Designing an antibody Fv against an HTH domain-containing protein

The target, an HTH domain-containing protein: MTEVTDLAAQVGDRDPRVGLRAVAALRRLLEQLEAVQVRSARVNGWSWQEIATELGVSRQAVHKKYGR

The starting Fv: VH: EVQLVQSGAEVKKPGASVKVSCKASGYTFTKYFIHWVRQAPGQGLEWIGGILSGFGIIFYRRKFQGRVTMTADTSTSTVYMELSSLRSEDTAVYYCARSLGFPTFGMAYWGQGTLVTVSS VL: DVQVTQSPSSLSASVGDRVTITCRSSQSLQDSEGKIYLSWYLHKPGKAPQLLIYEASKRASGVPDRFSGSGSGTDFTLTISSLQPEDFATYYCQQTWALPFTFGQGTKVEIK

Predicted structure:
Amino acid sequence: MTEVTDLAAQVGDRDPRVGLRAVAALRRLLEQLEAVQVRSARVNGWSWQEIATELGVSRQAVHKKYGR
Amino acid sequence: EVQLVQSGAEVKKPGASVKVSCKASGYTFTKYFIHWVRQAPGQGLEWIGGILSGFGIIFYRRKFQGRVTMTADTSTSTVYMELSSLRSEDTAVYYCARSLGFPTFGMAYWGQGTLVTVSS
Amino acid sequence: DVQVTQSPSSLSASVGDRVTITCRSSQSLQDSEGKIYLSWYLHKPGKAPQLLIYEASKRASGVPDRFSGSGSGTDFTLTISSLQPEDFATYYCQQTWALPFTFGQGTKVEIK
């Protein structure tokens, strides 16, 4: 089973410097994972609308970020 | 210095399971994907999957889904790959590897490999 | 799946030769910021693979400058400017654009 990480624990740290750095690191990670999954969905024939639906954002936002 | 040290060679019968370990050192274990790659005799390299222990994020190649389990122990900085329902075609050298940066970068650091032989 | 196909599958060469290996992807591996998700590896029997090139053209730490990578979009090349005895090995390209990450079939470089 996967254990909770330093990064996840640091998000809830009482010191906001620690917490904010952890939040920024998580955002960068999620952006990379999102990109890989969007690209994989496109390789599998998904429309931009189908991707947008799963991400909970507009089709235009997805297409602007990844369609260029 | 980044090091990945794998468990020793295994001989297994068809239908059994094997669990290969990969102990990491020299970096922040929870921040990087560890990937598993294998090479069967006379074949090329094949990506199996990867794990980011920090969040329990796991990718399995579809062909292995249902037979492969990846886990991590952050207290020992060790990842495990377990492959079940072994077949003769699973005979291969199994490598763990860490990406250079975030998960889509090149695999810069490799374990020494673990030979798994499946024979009756 | 994104397929990457290498050419040639094998070649024979002498020490000192210039060697060129190509890798062709079934789709572009370049994002809107220009970053390229293709790596090259060297692999010798009994040893772990070694990263040579990442992001199509960047040499990994400790890799001699006789190794160079080039290309964009779907077409990529690994060049060894002057083959050395230690360079006889199998070379693989790998895409990390999309899941599953896939390797080319390999190019074996043999001594002539």
């Amino acid at each position: 089973m996967t254990e909770v990480t330093d990064l996840a624990a640091q998000v809830g740290d009482r010191d906001p410097r620690v917490g904010l750095r952890a939040v920024a690191a998580l955002r960068r990670l999620l952006e990379q994972l999102e990109a890989v999954q969007v690209r994989s969905a496109r390789v599998n024939g998904w429309s931009w609308q189908e991707i947008a639906t799963e991400l909970g954002v507009s089709r235009q936002a997805v297409h602007k970020k990844y369609g260029r | 210095e980044v090091q990945l040290v794998q468990s020793g060679a295994e001989v297994k019968k068809p239908g059994a399971s094997v669990k290969v370990s990969c102990k990491a050192s020299g970096y922040t274990f929870t921040k990087y994907f560890i990937h598993w790659v294998r090479q069967a005799p006379g074949q090329g390299l094949e990506w199996i999957g990867g794990i980011l222990s920090g969040f329990g994020i796991i990718f399995y190649r579809r062909k292995f889904q249902g037979r492969v389990t990846m886990t991590a122990d952050t207290s020992t900085s060790t990842v495990y790959m377990e492959l079940s329902s072994l077949r003769s075609e699973d005979t291969a050298v199994y490598y763990c590897a860490r990406s250079l940066g975030f998960p889509t970068f090149g695999m810069a650091y490799w374990g020494q490999g673990t030979l798994v032989t499946v024979s009756s | 799946d994104v397929q990457v196909t290498q050419s040639p599958s094998s070649l024979s060469a002498s020490v000192g030769d210039r060697v060129t290996i190509t890798c062709r992807s079934s789709q572009s591996l370049q994002d809107s910021e220009g970053k390229i998700y293709l790596s090259w590896y060297l692999h010798k029997p009994g040893k772990a693979p070694q990263l040579l090139i990442y992001e199509a053209s960047k040499r990994a730490s400790g890799v001699p400058d006789r190794f160079s990578g080039s290309g964009s979009g779907t077409d990529f090349t690994l060049t060894i400017s002057s083959l050395q005895p230690e360079d006889f090995a199998t070379y693989y390209c790998q895409q990390t654009w999309a899941l599953p990450f896939t390797f080319g079939q390999g190019t074996k470089v043999e001594i002539k």

Binder residues are marked HC (heavy chain) or LC (light chain) and numbered sequentially along each chain; target residues have no prefix. At the start, HC F33, HC L52, HC F55 and HC F59 cover a helical, hydrophobic patch that includes L7, L26, L29 and L33. CDR-H3 meets R28, Q32 and V36, while CDR-L3 lies along V36, R39 and S40. All structures and effects on binding here are computed predictions, not laboratory measurements.

Each mutant is made from and compared with the reference, the best design so far.

1. HC K31, in CDR-H1, has no lasting contact with the target. What does HC K31→R do?

Result: The mutant ranks about level with the reference, which is kept. Arginine finds no steady partner either, so exchanging one positive side chain for another seems to matter little here.

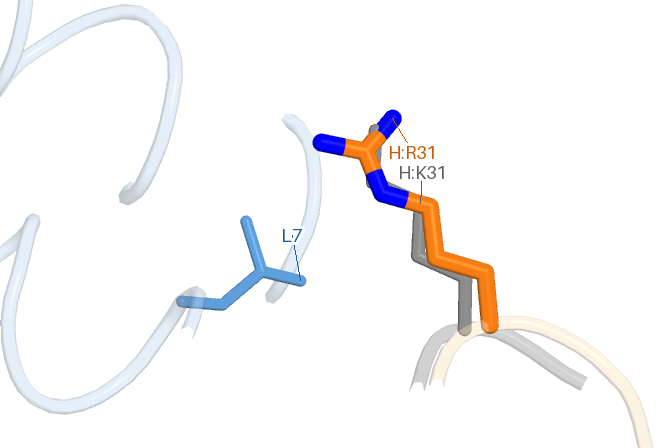
HC K31→R near target L7, with the old side chain in gray, the new one in orange and the target in blue. These views use one predicted model apiece and draw its polar contacts as dashes; the text goes by what most predictions agree on, which may be fewer bonds.

2. HC G101 in CDR-H3 makes no steady contact, and LC S32 in CDR-L1 grazes K65. How does the pair HC G101→E and LC S32→K fare?

Result: It ranks higher and becomes the reference. HC E101 brushes R28 and LC K32 hydrogen-bonds to the K64 backbone, while LC A98 loses its packing on R39. Lysine's reach and glutamate's charge near an arginine could each help, but their effects are not separated.

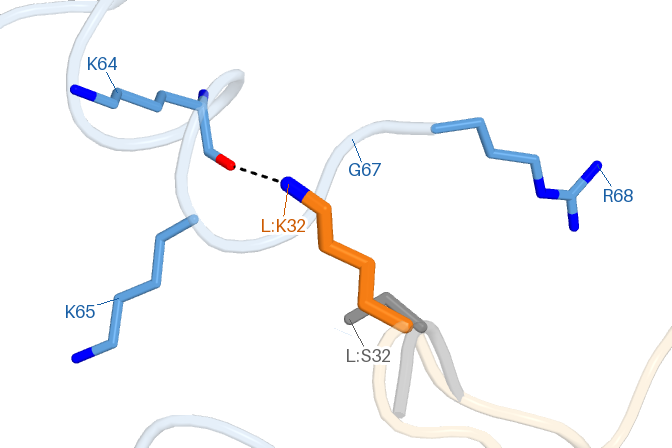
LC S32→K with target K64, K65, G67 and R68.

3. HC F59, in CDR-H2, rests against L33. What follows from HC F59→R?

Result: The mutant is expected to be a far weaker binder and is dropped. Arginine leaves L33 and only skims Q37, although LC A98 regains R39. The leucine probably needs a nonpolar partner, which a phenyl ring supplies and a charged group does not.

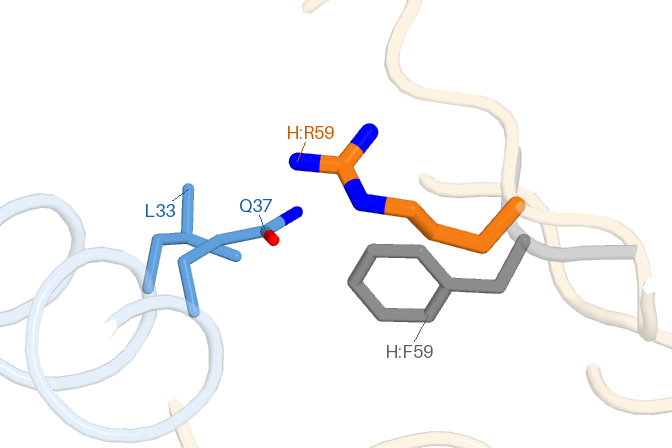
HC F59→R with target L33 and Q37.

4. HC F102 in CDR-H3 lies against R28, L29 and Q32, and LC Y37 in CDR-L1 against R39. What happens with HC F102→R and LC Y37→N?

Result: The pair ranks far lower, and the reference stands. The mutant cannot be placed reliably on the target, so its contacts are unknown. Removing aromatic packing and bringing a positive charge toward R28 are plausible costs, and either mutation could be responsible.

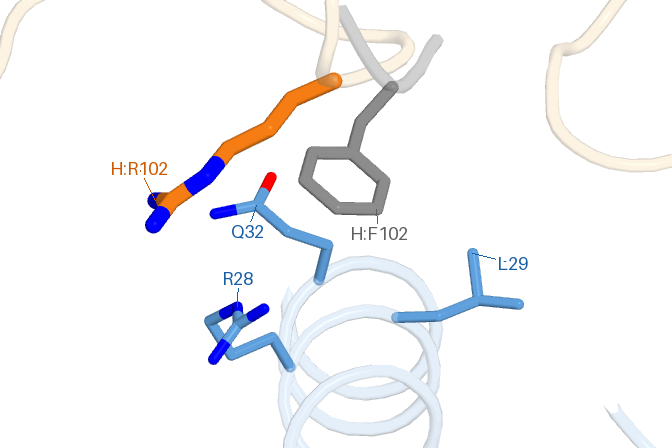
HC F102→R with target R28, L29 and Q32.

5. HC P103 in CDR-H3 has no consistent contact, while LC A98 in CDR-L3 sits against S40. What is the effect of HC P103→D with LC A98→G?

Result: These mutations are predicted to diminish binding and are not kept. HC D103 forms a salt bridge with R28 and meets Q32, but the pose shifts, HC F102 loses Q32, and LC G98 only grazes V36 and S40. Losing proline and gaining glycine may loosen both loops by more than a salt bridge can repay.

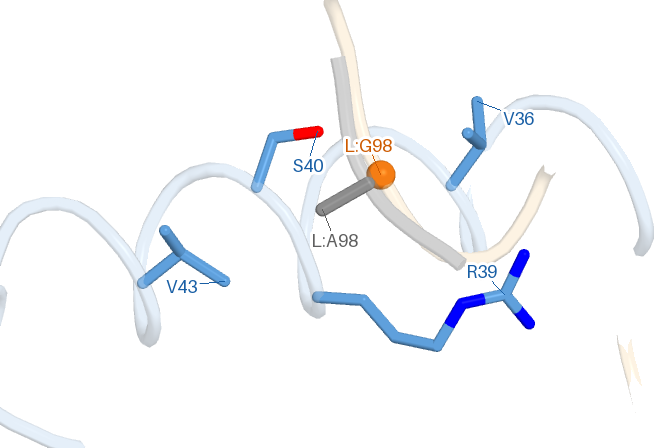
LC A98→G with target V36, R39, S40 and V43.

6. HC E101 brushes R28, LC K32 bonds to the K64 backbone, and LC Q30 in CDR-L1 has no steady partner. Where do HC E101→G, LC Q30→E and LC K32→S leave the design?

Result: It ranks lower, so the reference is unchanged. The K64 bond disappears, LC S32 lies against R68, LC E30 just reaches that residue, and HC F102 loses R28. Undoing mutant 2 is the likely cause, though LC E30 may contribute.

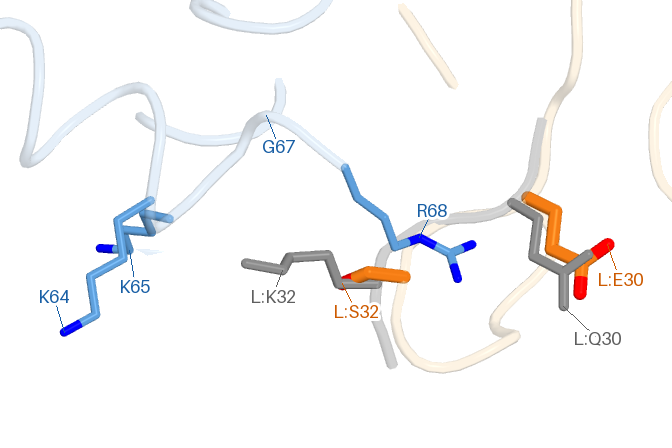
LC K32→S and LC Q30→E with target K64, K65, G67 and R68.

7. HC P103 still lacks a steady contact in the reference. How does HC P103→I compare?

Result: Predicted binding is essentially unchanged, and proline stays. Isoleucine settles against Q32 without evident benefit. Proline's rigidity therefore looks dispensable, which points more toward aspartate's chemistry or the LC glycine as the trouble in mutant 5.

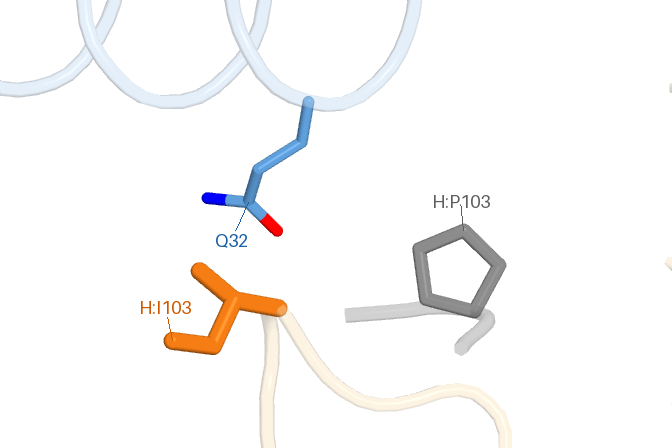
HC P103→I with target Q32, the old binder superimposed on the new pose.

8. HC T30 in CDR-H1 grazes V4; in CDR-H2, HC G54 has no lasting contact and HC I57 brushes L33. What comes of HC T30→R, HC G54→A and HC I57→T?

Result: The mutant is expected to be a weaker binder and is set aside. Contacts at the mutated positions hardly change, but HC F55 trades L7 for L30 and L33, and HC F102 loses R28. The cost may be indirect, through displaced aromatic rings, and cannot be assigned to one mutation.

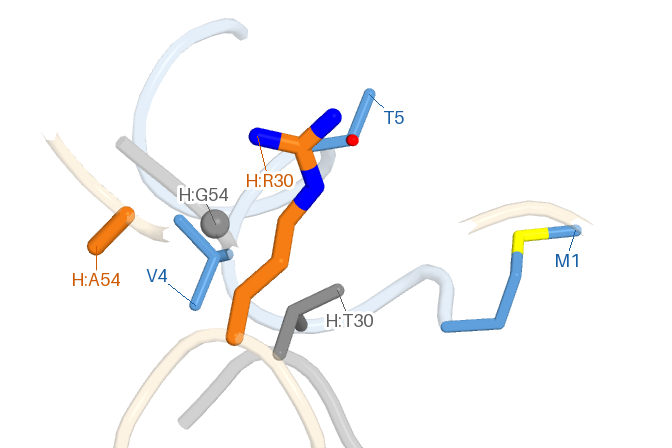
HC T30→R and HC G54→A with target M1, V4 and T5.

9. HC K31 and the CDR-L1 residues LC Q30 and LC G34 all lack steady contacts. What do HC K31→R, LC Q30→E and LC G34→D do together?

Result: They are predicted to boost binding, and all three enter the reference. The pose shifts, HC R31 hydrogen-bonds to Q10, and LC K32 packs against G67. Neither acidic residue holds a contact, though their charge may suit the target's basic C-terminal end from a distance. HC K31→R alone was neutral in the starting design, so the new bond need not explain the gain.

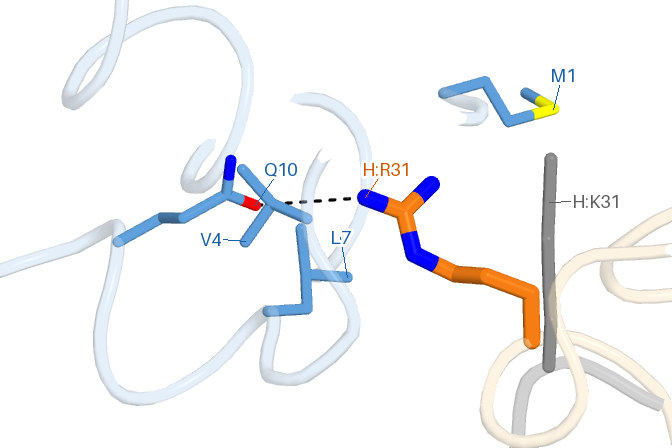
HC K31→R with target M1, V4, L7 and Q10.

10. HC F55 in CDR-H2 nestles among L7, L26 and L29. LC L99 in CDR-L3 touches V36, and its backbone hydrogen-bonds to S40. How does HC F55→Y with LC L99→Y rank?

Result: It ranks far lower and is discarded. HC Y55 keeps L26 and L29 but loses L7, whereas LC Y99 retains the old contacts and adds Q37. A hydroxyl among leucines is a plausible penalty, although neither tyrosine is tested alone.

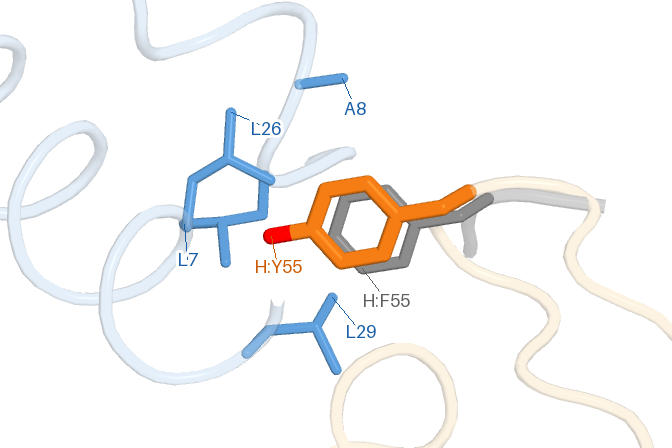
HC F55→Y with target L7, A8, L26 and L29.

11. HC P103 now lies against R28, L29 and Q32. In CDR-L3, LC T96 skims R39, while LC W97 packs against that arginine and makes a backbone hydrogen bond to it. What follows from HC P103→R, LC T96→A and LC W97→Y?

Result: A far weaker binder is expected, and the reference holds. HC R103 only grazes Q32. LC Y97 preserves the R39 contacts, LC A96 brushes V36 and R39, LC Y37 gains a hydrogen bond to R39, and LC A98 reaches V43. Because the LC contacts survive, suspicion falls on the lost CDR-H3 packing and a positive charge near R28, without proof.

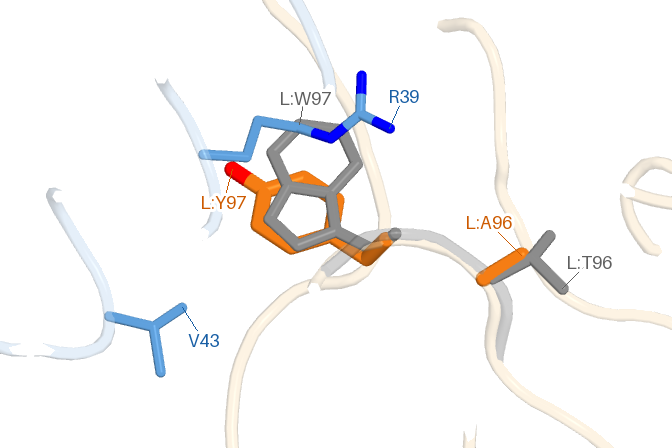
LC W97→Y and LC T96→A with target R39 and V43.

12. HC L52 in CDR-H2 touches L29, HC F102 covers A25, R28 and L29, and LC E30 has no steady contact. What is the effect of HC L52→K, HC F102→H and LC E30→G?

Result: The set is predicted to diminish binding sharply and is rejected. HC K52 still meets L29, but HC H102 merely brushes Q32, as LC G30 does R68. In the shifted pose, HC T30 gains E3 and HC F55 gains V4, while HC R31 loses Q10 and LC K32 its packing on G67. More polar side chains around L29 probably cover it poorly, though the three mutations are confounded.

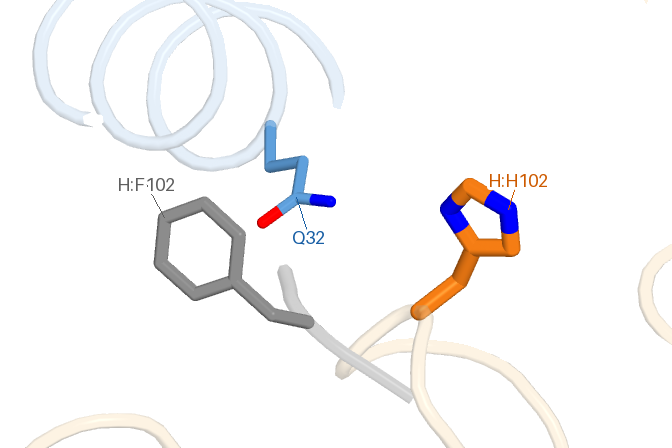
HC F102→H with target Q32, the old binder superimposed on the new pose.

13. HC G106, in CDR-H3, makes no lasting contact with the target. What does HC G106→I do?

Result: This mutant ranks higher and becomes the reference. Isoleucine has no steady target contact either, but neighboring HC F105 now packs against Q32. The HC R31 bond to Q10 and the LC K32 packing on G67 are lost. Replacing flexible glycine with a branched side chain may brace the loop in a useful shape.

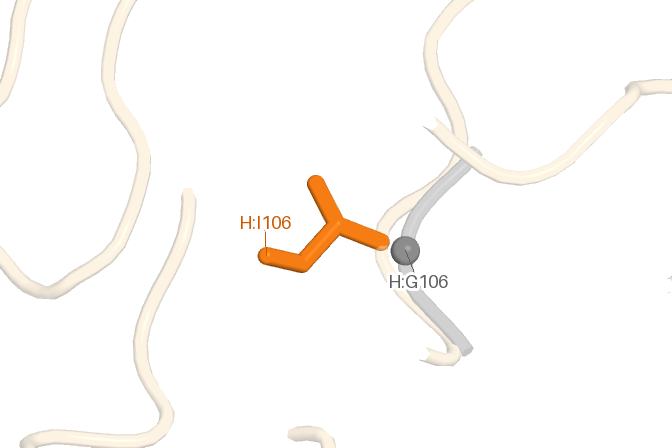
HC G106→I, with no target residue near enough to draw.

14. HC T30 rests on E3, HC L52 on L29, and HC F105 in CDR-H3 on Q32 and V36. How do HC T30→D, HC L52→H and HC F105→Y fare?

Result: The ranking is about the same, so none is adopted. HC D30 packs against L7 and bonds to its backbone, but sits near the like-charged D6. HC H52 keeps L29, and HC Y105 only skims Q32. HC F55 gains A8 and V11 and HC F102 gains R28, while HC P103 loses R28 and L29 and LC K32 loses a bond to the G67 backbone. Gains and losses may cancel.

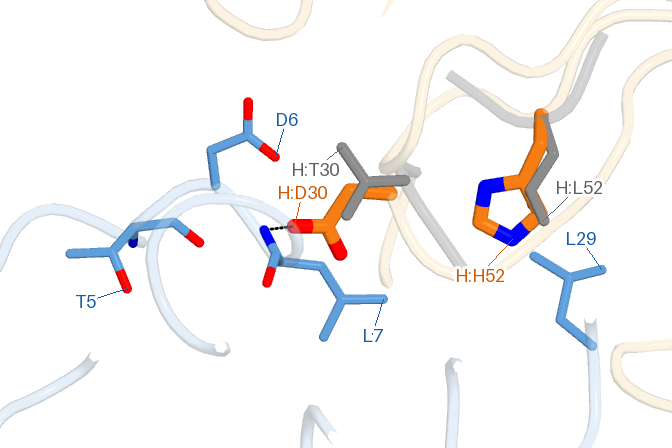
HC T30→D and HC L52→H with target T5, D6, L7 and L29, the old binder superimposed on the new pose.

15. LC W97 lies against R39, and LC L99 touches V36 while bonding to S40 through its backbone. What happens with LC W97→Y and LC L99→W?

Result: The pair ranks lower and is not carried forward. Both positions keep their contacts, with LC Y97 adding a backbone bond to R39 and LC W99 reaching Q37. HC F33 gains L29, but HC I57 loses L33 and LC K32 its G67 bond. A smaller ring over R39 or extra bulk beside V36 could be at fault; the contacts do not settle which.

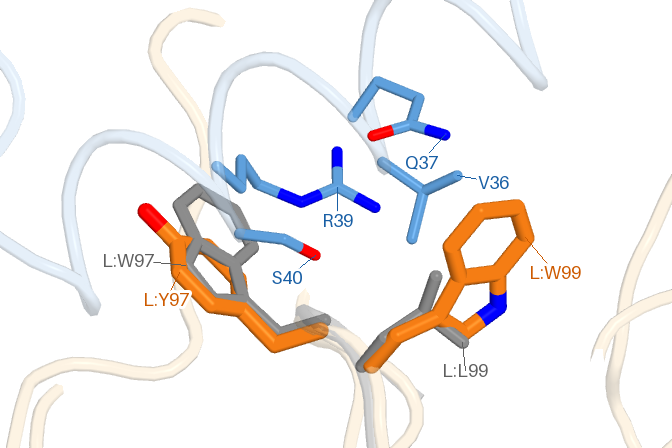
LC L99→W and LC W97→Y with target V36, Q37, R39 and S40.

16. With LC L99 still against V36 and bonded to S40, how does LC L99→F alone compare?

Result: It is expected to bind about as well, and leucine stays. Phenylalanine preserves both interactions; HC F33 gains L29, LC D31 makes a backbone bond to R68, and HC I57 loses L33. The position apparently accepts a phenyl ring without profiting from it.

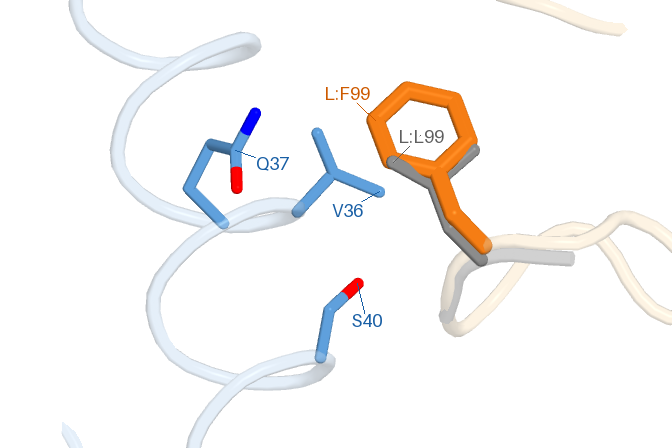
LC L99→F with target V36, Q37 and S40.

The best design overall is mutant 13, which ranks far higher than the start. It carries HC K31→R, HC G101→E, HC G106→I, LC Q30→E, LC S32→K and LC G34→D, and its interface is predicted with confidence.

Its sequence: VH: EVQLVQSGAEVKKPGASVKVSCKASGYTFTRYFIHWVRQAPGQGLEWIGGILSGFGIIFYRRKFQGRVTMTADTSTSTVYMELSSLRSEDTAVYYCARSLEFPTFIMAYWGQGTLVTVSS VL: DVQVTQSPSSLSASVGDRVTITCRSSQSLEDKEDKIYLSWYLHKPGKAPQLLIYEASKRASGVPDRFSGSGSGTDFTLTISSLQPEDFATYYCQQTWALPFTFGQGTKVEIK

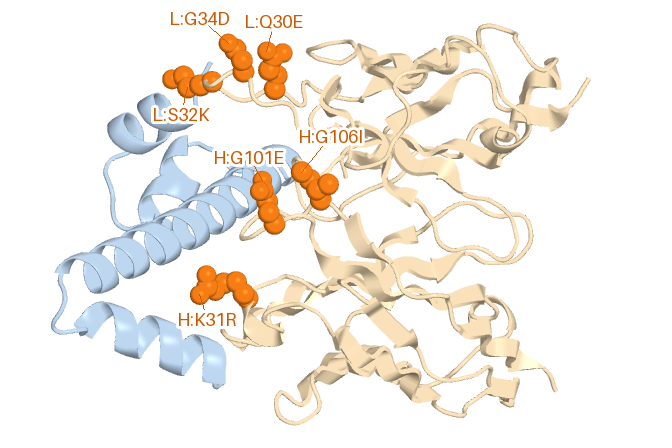
The final complex, with the target in pale blue, the binder in pale orange and side chains that differ from the start as orange spheres.

Against this target, the predictions favor nonpolar cover for the leucine patch: HC F55 on V4, L7, L26 and L29, HC L52 and HC F102 on L29, and HC I57 and HC F59 on L33. The evidence is clearest for HC F59, which is tested alone. CDR-H3 extends the cover through HC P103 on R28 and L29 and HC F105 on Q32 and V36, with isoleucine preferred to glycine at HC 106.

Further along, the predictions favor aromatic LC Y37 and LC W97 around R39, which also forms a salt bridge with LC D31. Leucine or phenylalanine at LC 99 suits V36 while the backbone holds S40. Lysine at LC 32 reaches the backbone of K64 and G67, though it and the acidic residues at HC 101, LC 30 and LC 34 are supported only in combination.

The changes to avoid are arginine at HC 59 and, judging from combined mutations, charged or more polar replacements at HC 55, HC 102 and HC 103. A new salt bridge or hydrogen bond does not ensure a higher rank, and the predicted gains all come from mutating positions with little or no target contact while leaving the hydrophobic side chains in place.